Editing a minibinder against a Fusobacterium cofactor biosynthesis domain

The target is a Fusobacterium protein containing a dinitrogenase iron-molybdenum cofactor biosynthesis domain. The site is the edge of a beta sheet, along with an adjoining loop and helix.

Target sequence: MKKVVAFPTRDGVNIEKHFGHSDKFFICVIENGVVSAQGITEELEKAHGAAAKLLKEKDVNVVITGHIASTVFEAIKNNGAEIIFGAEGNIEDAIKAYIQGTIVCKGKEEYVHHYTDHSHGECCKAK

Starting minibinder, 63 residues: EEEVEFSPAAEEFLSLFGLSPESILSEEEARRRFRHRLIFIDRDGRRYRFFYRDGRIRLRRRR

In silico complex, binder last:
Amino acid sequence: MKKVVAFPTRDGVNIEKHFGHSDKFFICVIENGVVSAQGITEELEKAHGAAAKLLKEKDVNVVITGHIASTVFEAIKNNGAEIIFGAEGNIEDAIKAYIQGTIVCKGKEEYVHHYTDHSHGECCKAK
Amino acid sequence: EEEVEFSPAAEEFLSLFGLSPESILSEEEARRRFRHRLIFIDRDGRRYRFFYRDGRIRLRRRR
Repeated sequence: MKKVVAFPTRDGVNIEKHFGHSDKFFICVIENGVVSAQGITEELEKAHGAAAKLLKEKDVNVVITGHIASTVFEAIKNNGAEIIFGAEGNIEDAIKAYIQGTIVCKGKEEYVHHYTDHSHGECCKAK
Repeated sequence: EEEVEFSPAAEEFLSLFGLSPESILSEEEARRRFRHRLIFIDRDGRRYRFFYRDGRIRLRRRR
């Protein structure tokens, strides 16, 4: 089974703590538990929806990120991609954890942030 | 500046962008796609850039 996995990043080495702070993606292609290709994408355009558009154009199946805005989370979900949030640290280590099945998706309330009507969303995590 | 031959992994990464080493590009299109943008990473963590020369997409080691 082939998986195209993307990590938001700036330095090409670490997962950005907040998806929206990244300016590009590290992408790896995993086939039969082995990385068959990997690399770093072009820098994102500075437009709304640029990240989700790029991820769809590259047929990304899985996004592994730290914190993420709810609007971006929904856009990626609408592409049909799986999202694992609450990840941090070195991308190479996260790839190994993903392949081994030891990566843990953390709680949505802590890592998916709403910036709309503050009284109605699941929560705004601005603590 | 050290040009290297394409590996299957490099070809597969390039294919994510709808390209192959034999793709025909204008100079402007090549500049837009490859100017400090796409970085291929091999199994040893070495980094490579793509460039267009003599009608072919080529691969070189990043310093």

Every structure and outcome here comes from computation, and none has been measured in an experiment.

The binder's first strand lies alongside the target's sheet, with backbone hydrogen bonds from binder I39 to target I40 and from binder I41 to target Q38. Its first helix sets F13 against target Q38 and G39, L16 against target V29, and F17 against target K58. Each variant is made from and compared with the baseline, meaning the best design so far. All edits are in the binder.

In silico, E12D with R37K and D42M should sharply lower affinity for the target. In the baseline, binder E12 hydrogen-bonds to target S36, binder R37 rests on target E42, and binder D42 has a backbone hydrogen bond with target Q38. The variant cannot be placed reliably. The shorter aspartate may fall short of its partner, but any of the edits could be responsible.

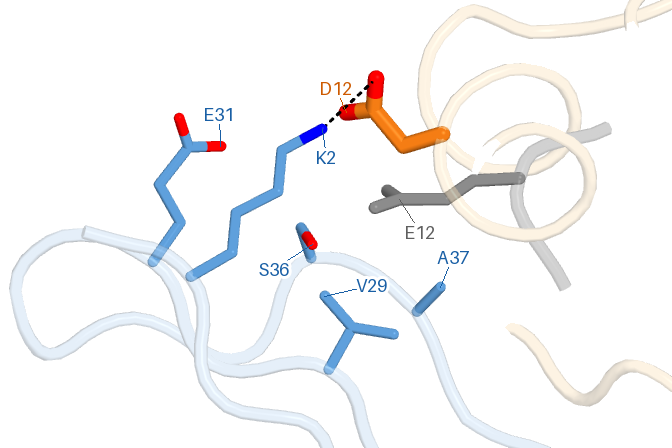
E12D, with the old side chain in gray, the new one in orange and target K2, V29, E31, S36 and A37 in blue. Each close-up shows one of several predicted models, with close polar atoms joined by dashes; the text counts only contacts that most of the models share.

Here's the takeaway for E12A with H36R: predicted binding deteriorates. Alanine gives up the hydrogen bond to target S36 and the packing against V29, and only grazes A37. Binder loop position 36 makes no lasting contact as either residue. The lost helix contacts are the visible change, though that doesn't prove they are the cause.

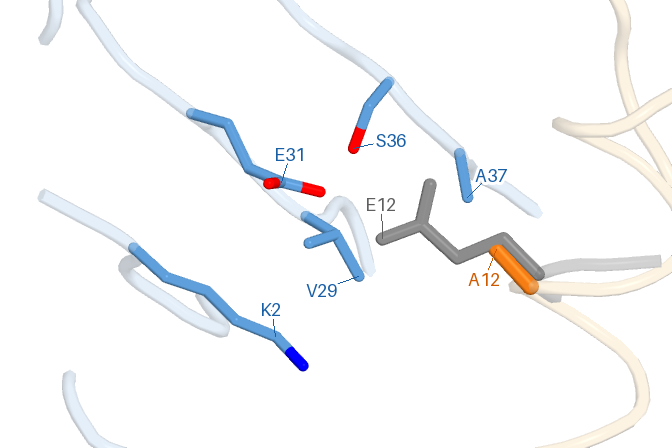
E12A beside target V29, E31, S36 and A37.

For L16A, R37E and R47W together, the computed call is far worse. No dependable binding mode emerges. Alanine shortens the side chain that covered target V29, glutamate may repel target E42, and tryptophan adds bulk where the binder's second strand skimmed target D11, G12, V13 and I40.

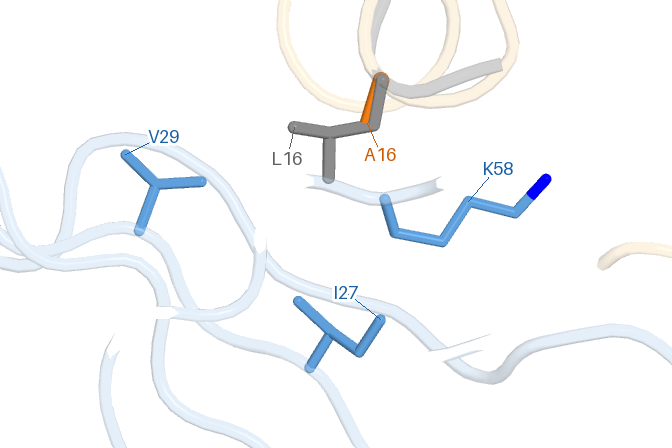
L16A near target I27, V29 and K58.

If you make L16A, R37K and L38K in this binder, predicted binding goes down steeply. The original residues lie against target V29, E42 and T41, respectively, and the variant has no convincing fit. Removing two leucines plausibly costs nonpolar packing on both the helix and the strand.

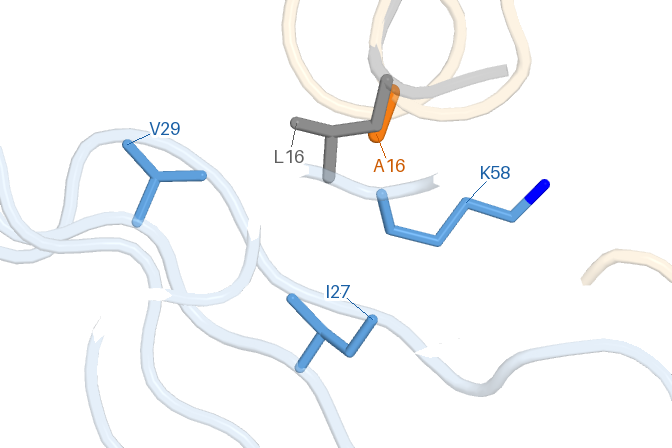
L16A with target I27, V29 and K58 around it.

If E12D, F13D and F17L are introduced, binding is expected to weaken greatly. All three change the contact face of the first helix, and the binder's placement becomes uncertain. F13D is a reasonable suspect: glycine leaves the backbone exposed at target G39, which suits a flat ring better than a carboxylate that prefers water.

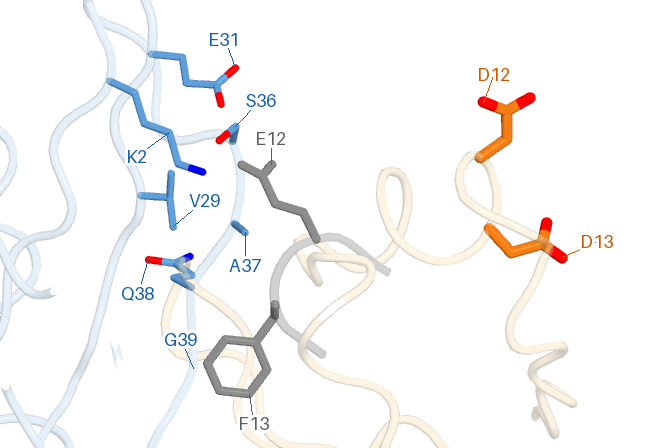
E12D and F13D near target V29, S36, A37, Q38 and G39.

With F34L, I39W and I57V, the predicted verdict is severe impairment. Binder F34 and I57 have no persistent target contact, whereas I39 both pairs with and packs against target I40. The variant finds no clear docking position, perhaps because tryptophan fits poorly where a compact, strand-favoring isoleucine sat.

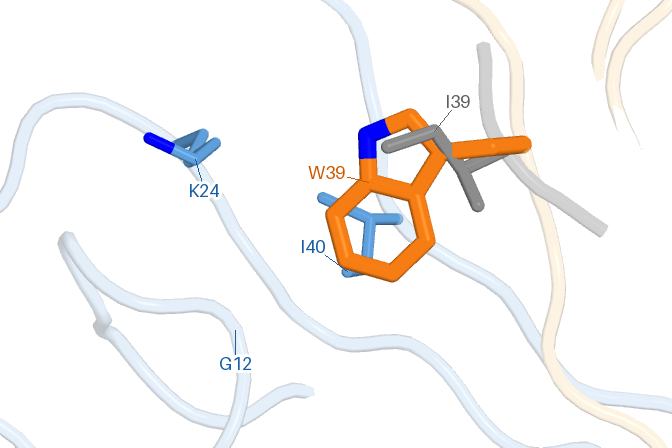
I39W near target G12, K24 and I40.

In silico, R37K, I41K and R47K should reduce affinity substantially. The arginine swaps preserve charge, but I41K puts a charge where isoleucine nestled against target F26, Q38, G39 and I40. The cost of burying it could explain why no reliable complex is modelled, although that edit isn't tested alone.

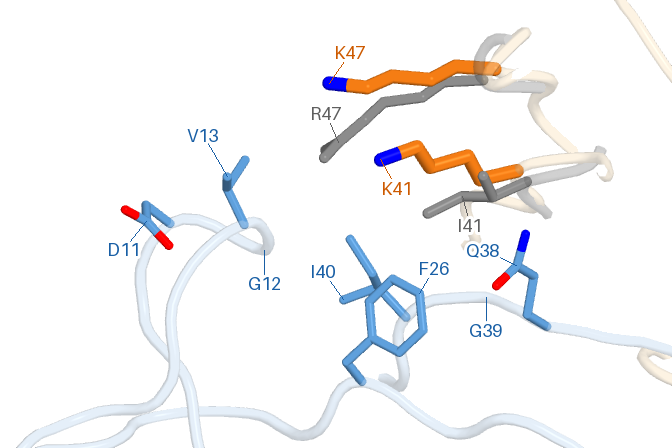
I41K and R47K near target G12, F26, Q38, G39 and I40.

The takeaway for E12A with L38I is that predicted binding improves. Alanine again only brushes target A37, sacrificing contacts but removing a negative charge near target E31. At binder position 38, packing shifts from target T41 to E42, and the beta-branched isoleucine may steady the pairing strand. Since E12A also appeared in a losing variant, L38I is the likelier contributor, but neither is isolated. Both edits enter the baseline.

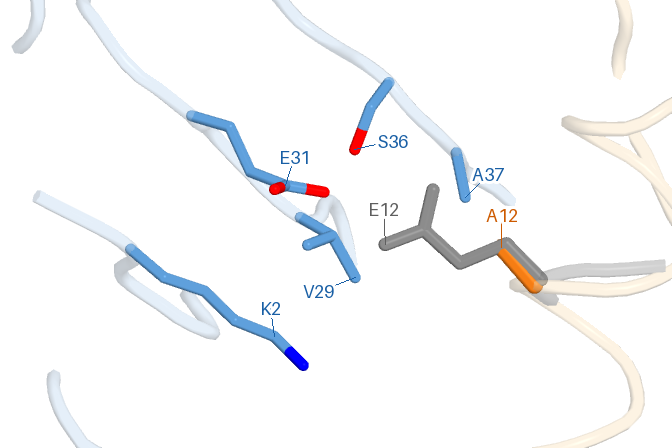
E12A alongside target V29, E31, S36 and A37.

For A9L, I39E and I41H, the modelled call is much worse. Binder A9 sat at the fringe of target S36 and A37, while the two isoleucines supplied the packing around target F26 and I40. Polar replacements probably undermine that packing and the strand pairing with it, and no trustworthy arrangement remains.

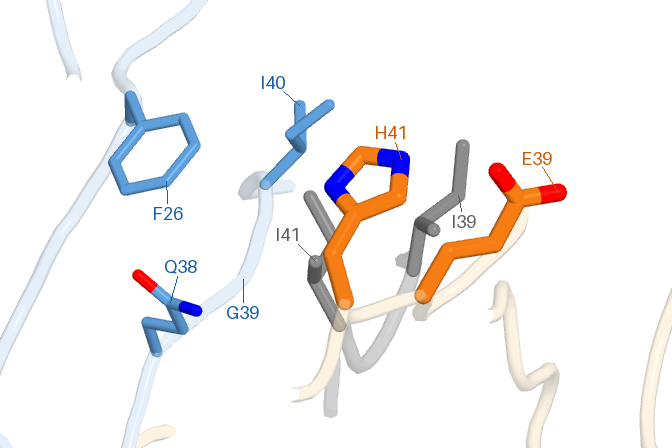
I41H and I39E near target F26, Q38, G39 and I40.

If you make E5P and R49E, computed binding drops a long way. Neither binder E5, in a loop, nor R49, in the second strand, holds a steady contact with the target. The contacts therefore don't explain why this variant can't be placed with confidence.

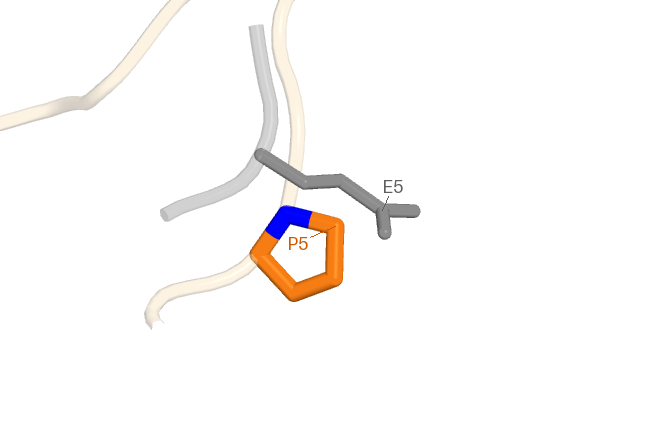
E5P, with no target residue close enough to be drawn.

If I24E, H36R and R62L are introduced, binding is expected to improve. Binder H36 only grazed target E42, but arginine lies against it, hydrogen-bonds to the backbone of target E43 and forms a salt bridge with target E45. A long, positive side chain suits this acidic loop. Binder positions 24 and 62 stay out of steady contact, though they could act indirectly. H36R made no such contacts earlier, so its reach seems to depend on context, possibly the nearby L38I. All three edits are carried forward.

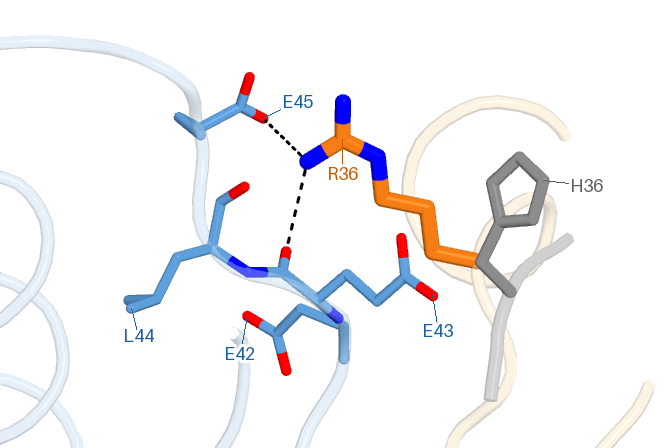
H36R beside target E42, E43, L44 and E45.

With V4E, E28A and I38F, the computed verdict is heavy impairment. Of these binder residues, only I38 was in regular contact, against target E42, and the variant has no well-defined position. Phenylalanine may be too bulky there, or the other edits may disturb the binder's fold.

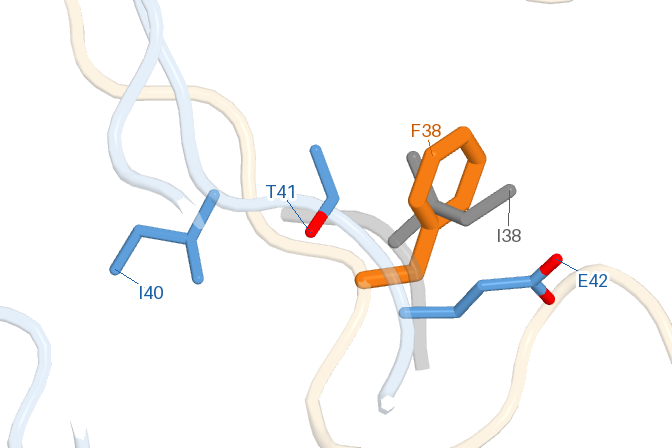
I38F near target I40, T41 and E42.

In silico, L16W, I38H and R47Y should cut affinity sharply. They replace the leucine on target V29, the isoleucine on target E42 and an arginine that now hydrogen-bonds to the backbone of target G12. No credible complex results, possibly because the three new rings are hard to accommodate.

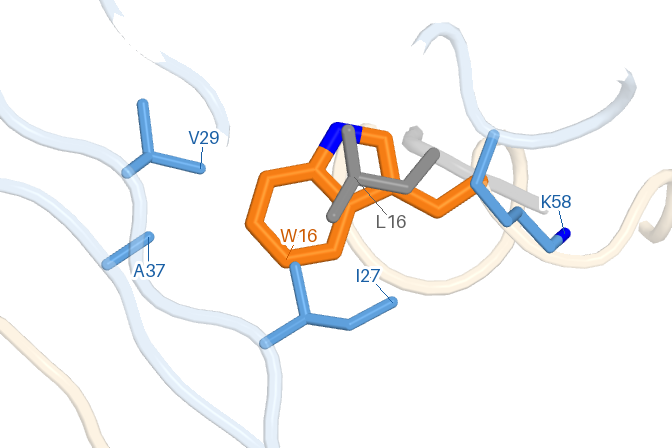
L16W near target I27, V29, A37 and K58.

Here's the takeaway for A12S, F13Y and F17I: modelled binding deteriorates badly. Binder A12 is peripheral, but F13 now spans target Q38, G39 and I40, and F17 leans on target T41 and K58. Tyrosine may bury an unsatisfied hydroxyl, and isoleucine has less reach than phenylalanine. The variant's placement is too uncertain to check either idea.

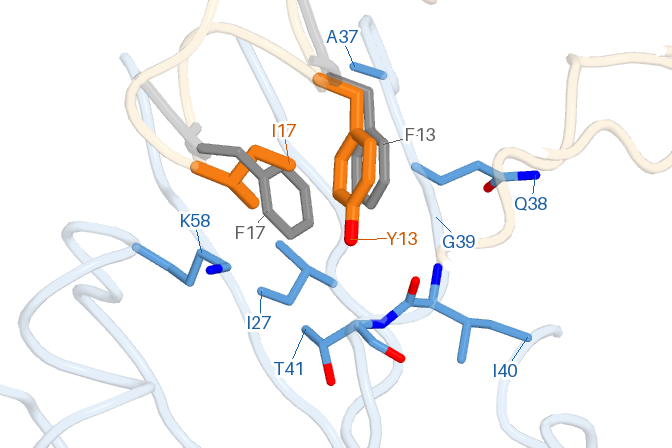
F13Y and F17I near target Q38, G39, I40, T41 and K58.

For F13K, R36K and R37M, the predicted call is far worse. The binder loses its ring over target G39, the arginine engaging target E42, E43 and E45, and a neighboring positive charge that made only light contact. It no longer docks convincingly. Lysine keeps the charge at position 36, but offers fewer hydrogen-bonding options than arginine.

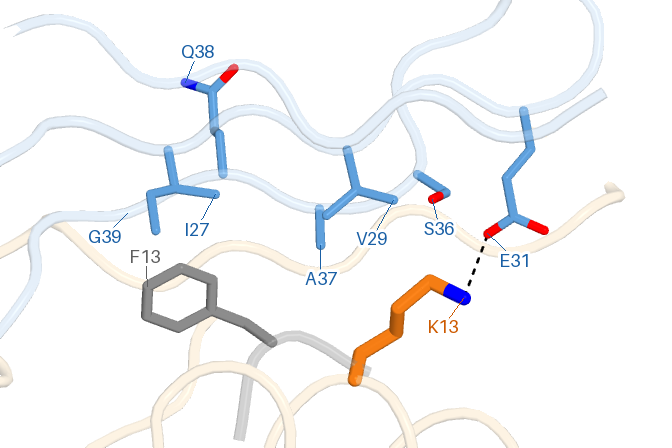
F13K near target I27, V29, A37, Q38 and G39.

If you make F13L and F40A, binding is predicted to fall markedly. Leucine stays hydrophobic but lacks the flat face that covered target Q38 through I40. Binder F40 only skimmed target Q38 and G39, so it may matter more for the binder's own structure. Either loss could account for the lack of a settled fit.

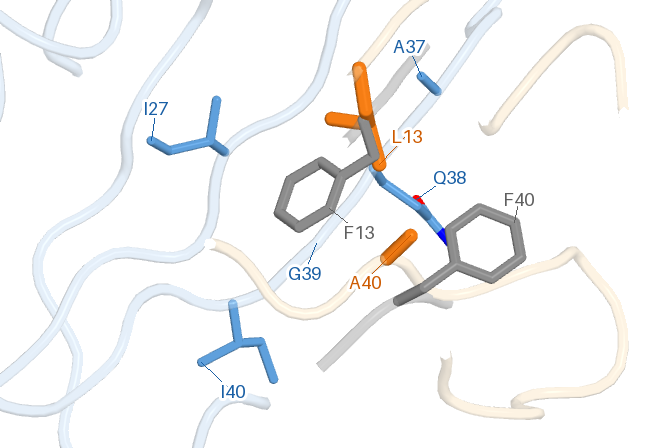
F13L and F40A near target I27, A37, Q38, G39 and I40.

If F13I and R47S are introduced, expect binding to weaken a great deal. The binder is modelled in a different pose, where isoleucine keeps only target I40 of the ring's former partners. Binder position 47 trades its hydrogen bond to the target G12 backbone for one to target K58. That new bond probably reflects the repositioning and is no sign of a better fit.

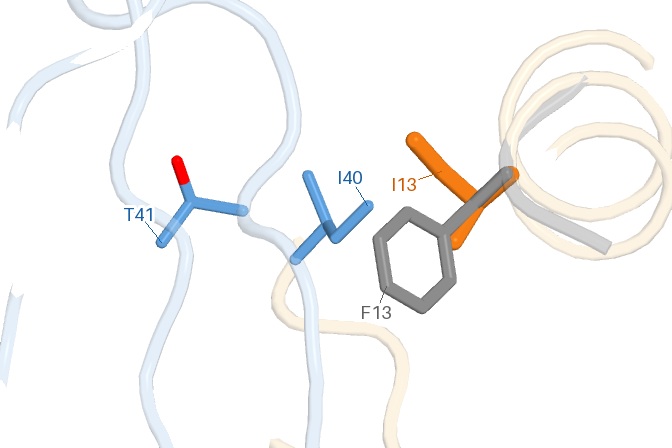
F13I near target I40 and T41, with the old binder laid onto the new pose.

With E27P, R47H and I57V, the predicted verdict is improvement. Histidine gives up the hydrogen bond to target G12 and just brushes target I40, while binder positions 27 and 57 make no steady contact. Elsewhere, binder F13 gains packing against target I27, and binder D42 loses its backbone hydrogen bond with target Q38. Better seating of the ring, or proline stiffening the second helix, might outweigh the lost bonds, but the contacts don't settle it. All three edits join the baseline.

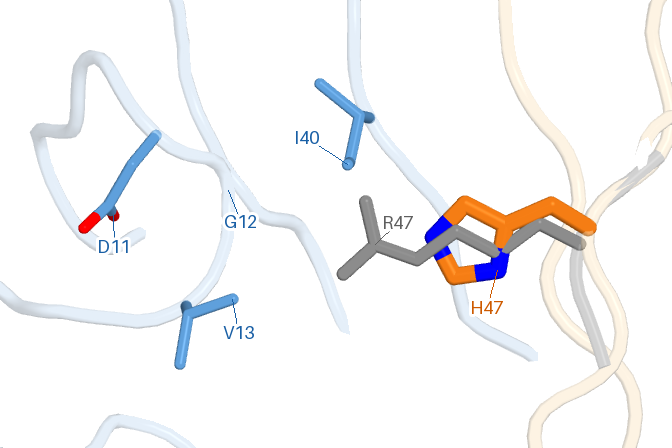
R47H near target D11, G12, V13 and I40.

In silico, F17A with H47F should lower affinity by a wide margin. Phenylalanine at binder position 47 makes fuller contact with target I40, but alanine at 17 loses target T41 and scarcely reaches K58. The lost ring, which can cover the nonpolar part of a lysine side chain, seems the likelier cause. The baseline stays as it is.

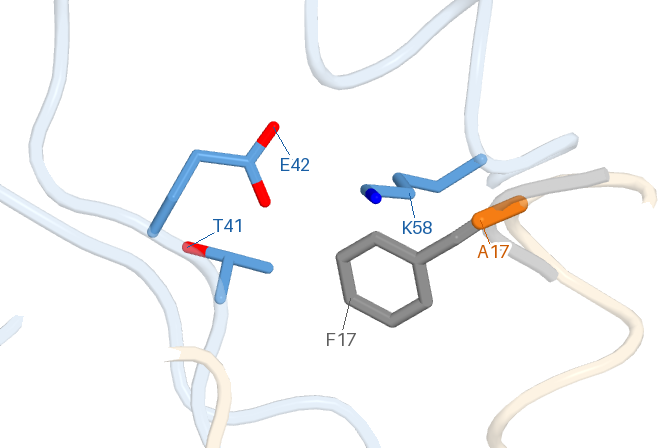
F17A near target T41, E42 and K58.

The best design overall carries E12A, I24E, E27P, H36R, L38I, R47H, I57V and R62L. It is predicted to bind far better than the start, and its interface is modelled with confidence.

Final sequence: EEEVEFSPAAEAFLSLFGLSPESELSPEEARRRFRRRIIFIDRDGRHYRFFYRDGRVRLRRLR

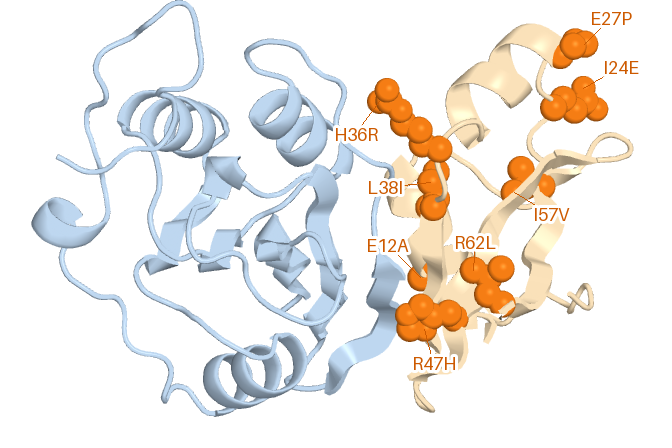
The final complex, with the target in pale blue, the binder in pale orange and side chains that differ from the start as orange spheres.

For this target, the predictions favor a binder strand that extends the sheet using beta-branched hydrophobic residues: I39 paired with target I40, I41 paired with target Q38 and reaching F26, and I38 against target E42. They also favor a nonpolar helix face, with phenylalanine at 13 over target I27, Q38 and G39, leucine at 16 on target V29, and phenylalanine at 17 against target T41 and K58. Arginine at binder position 36 suits the acidic loop from target E42 to E45, provided the surrounding design lets it reach.

The favored design does without the hydrogen bonds from binder positions 12 and 47. The predictions disfavor variants that put charged residues or large rings in place of the strand's isoleucines, or that replace the helix's contacting leucine or either of its contacting phenylalanines. Because every variant combines edits, these preferences for individual positions remain inferences.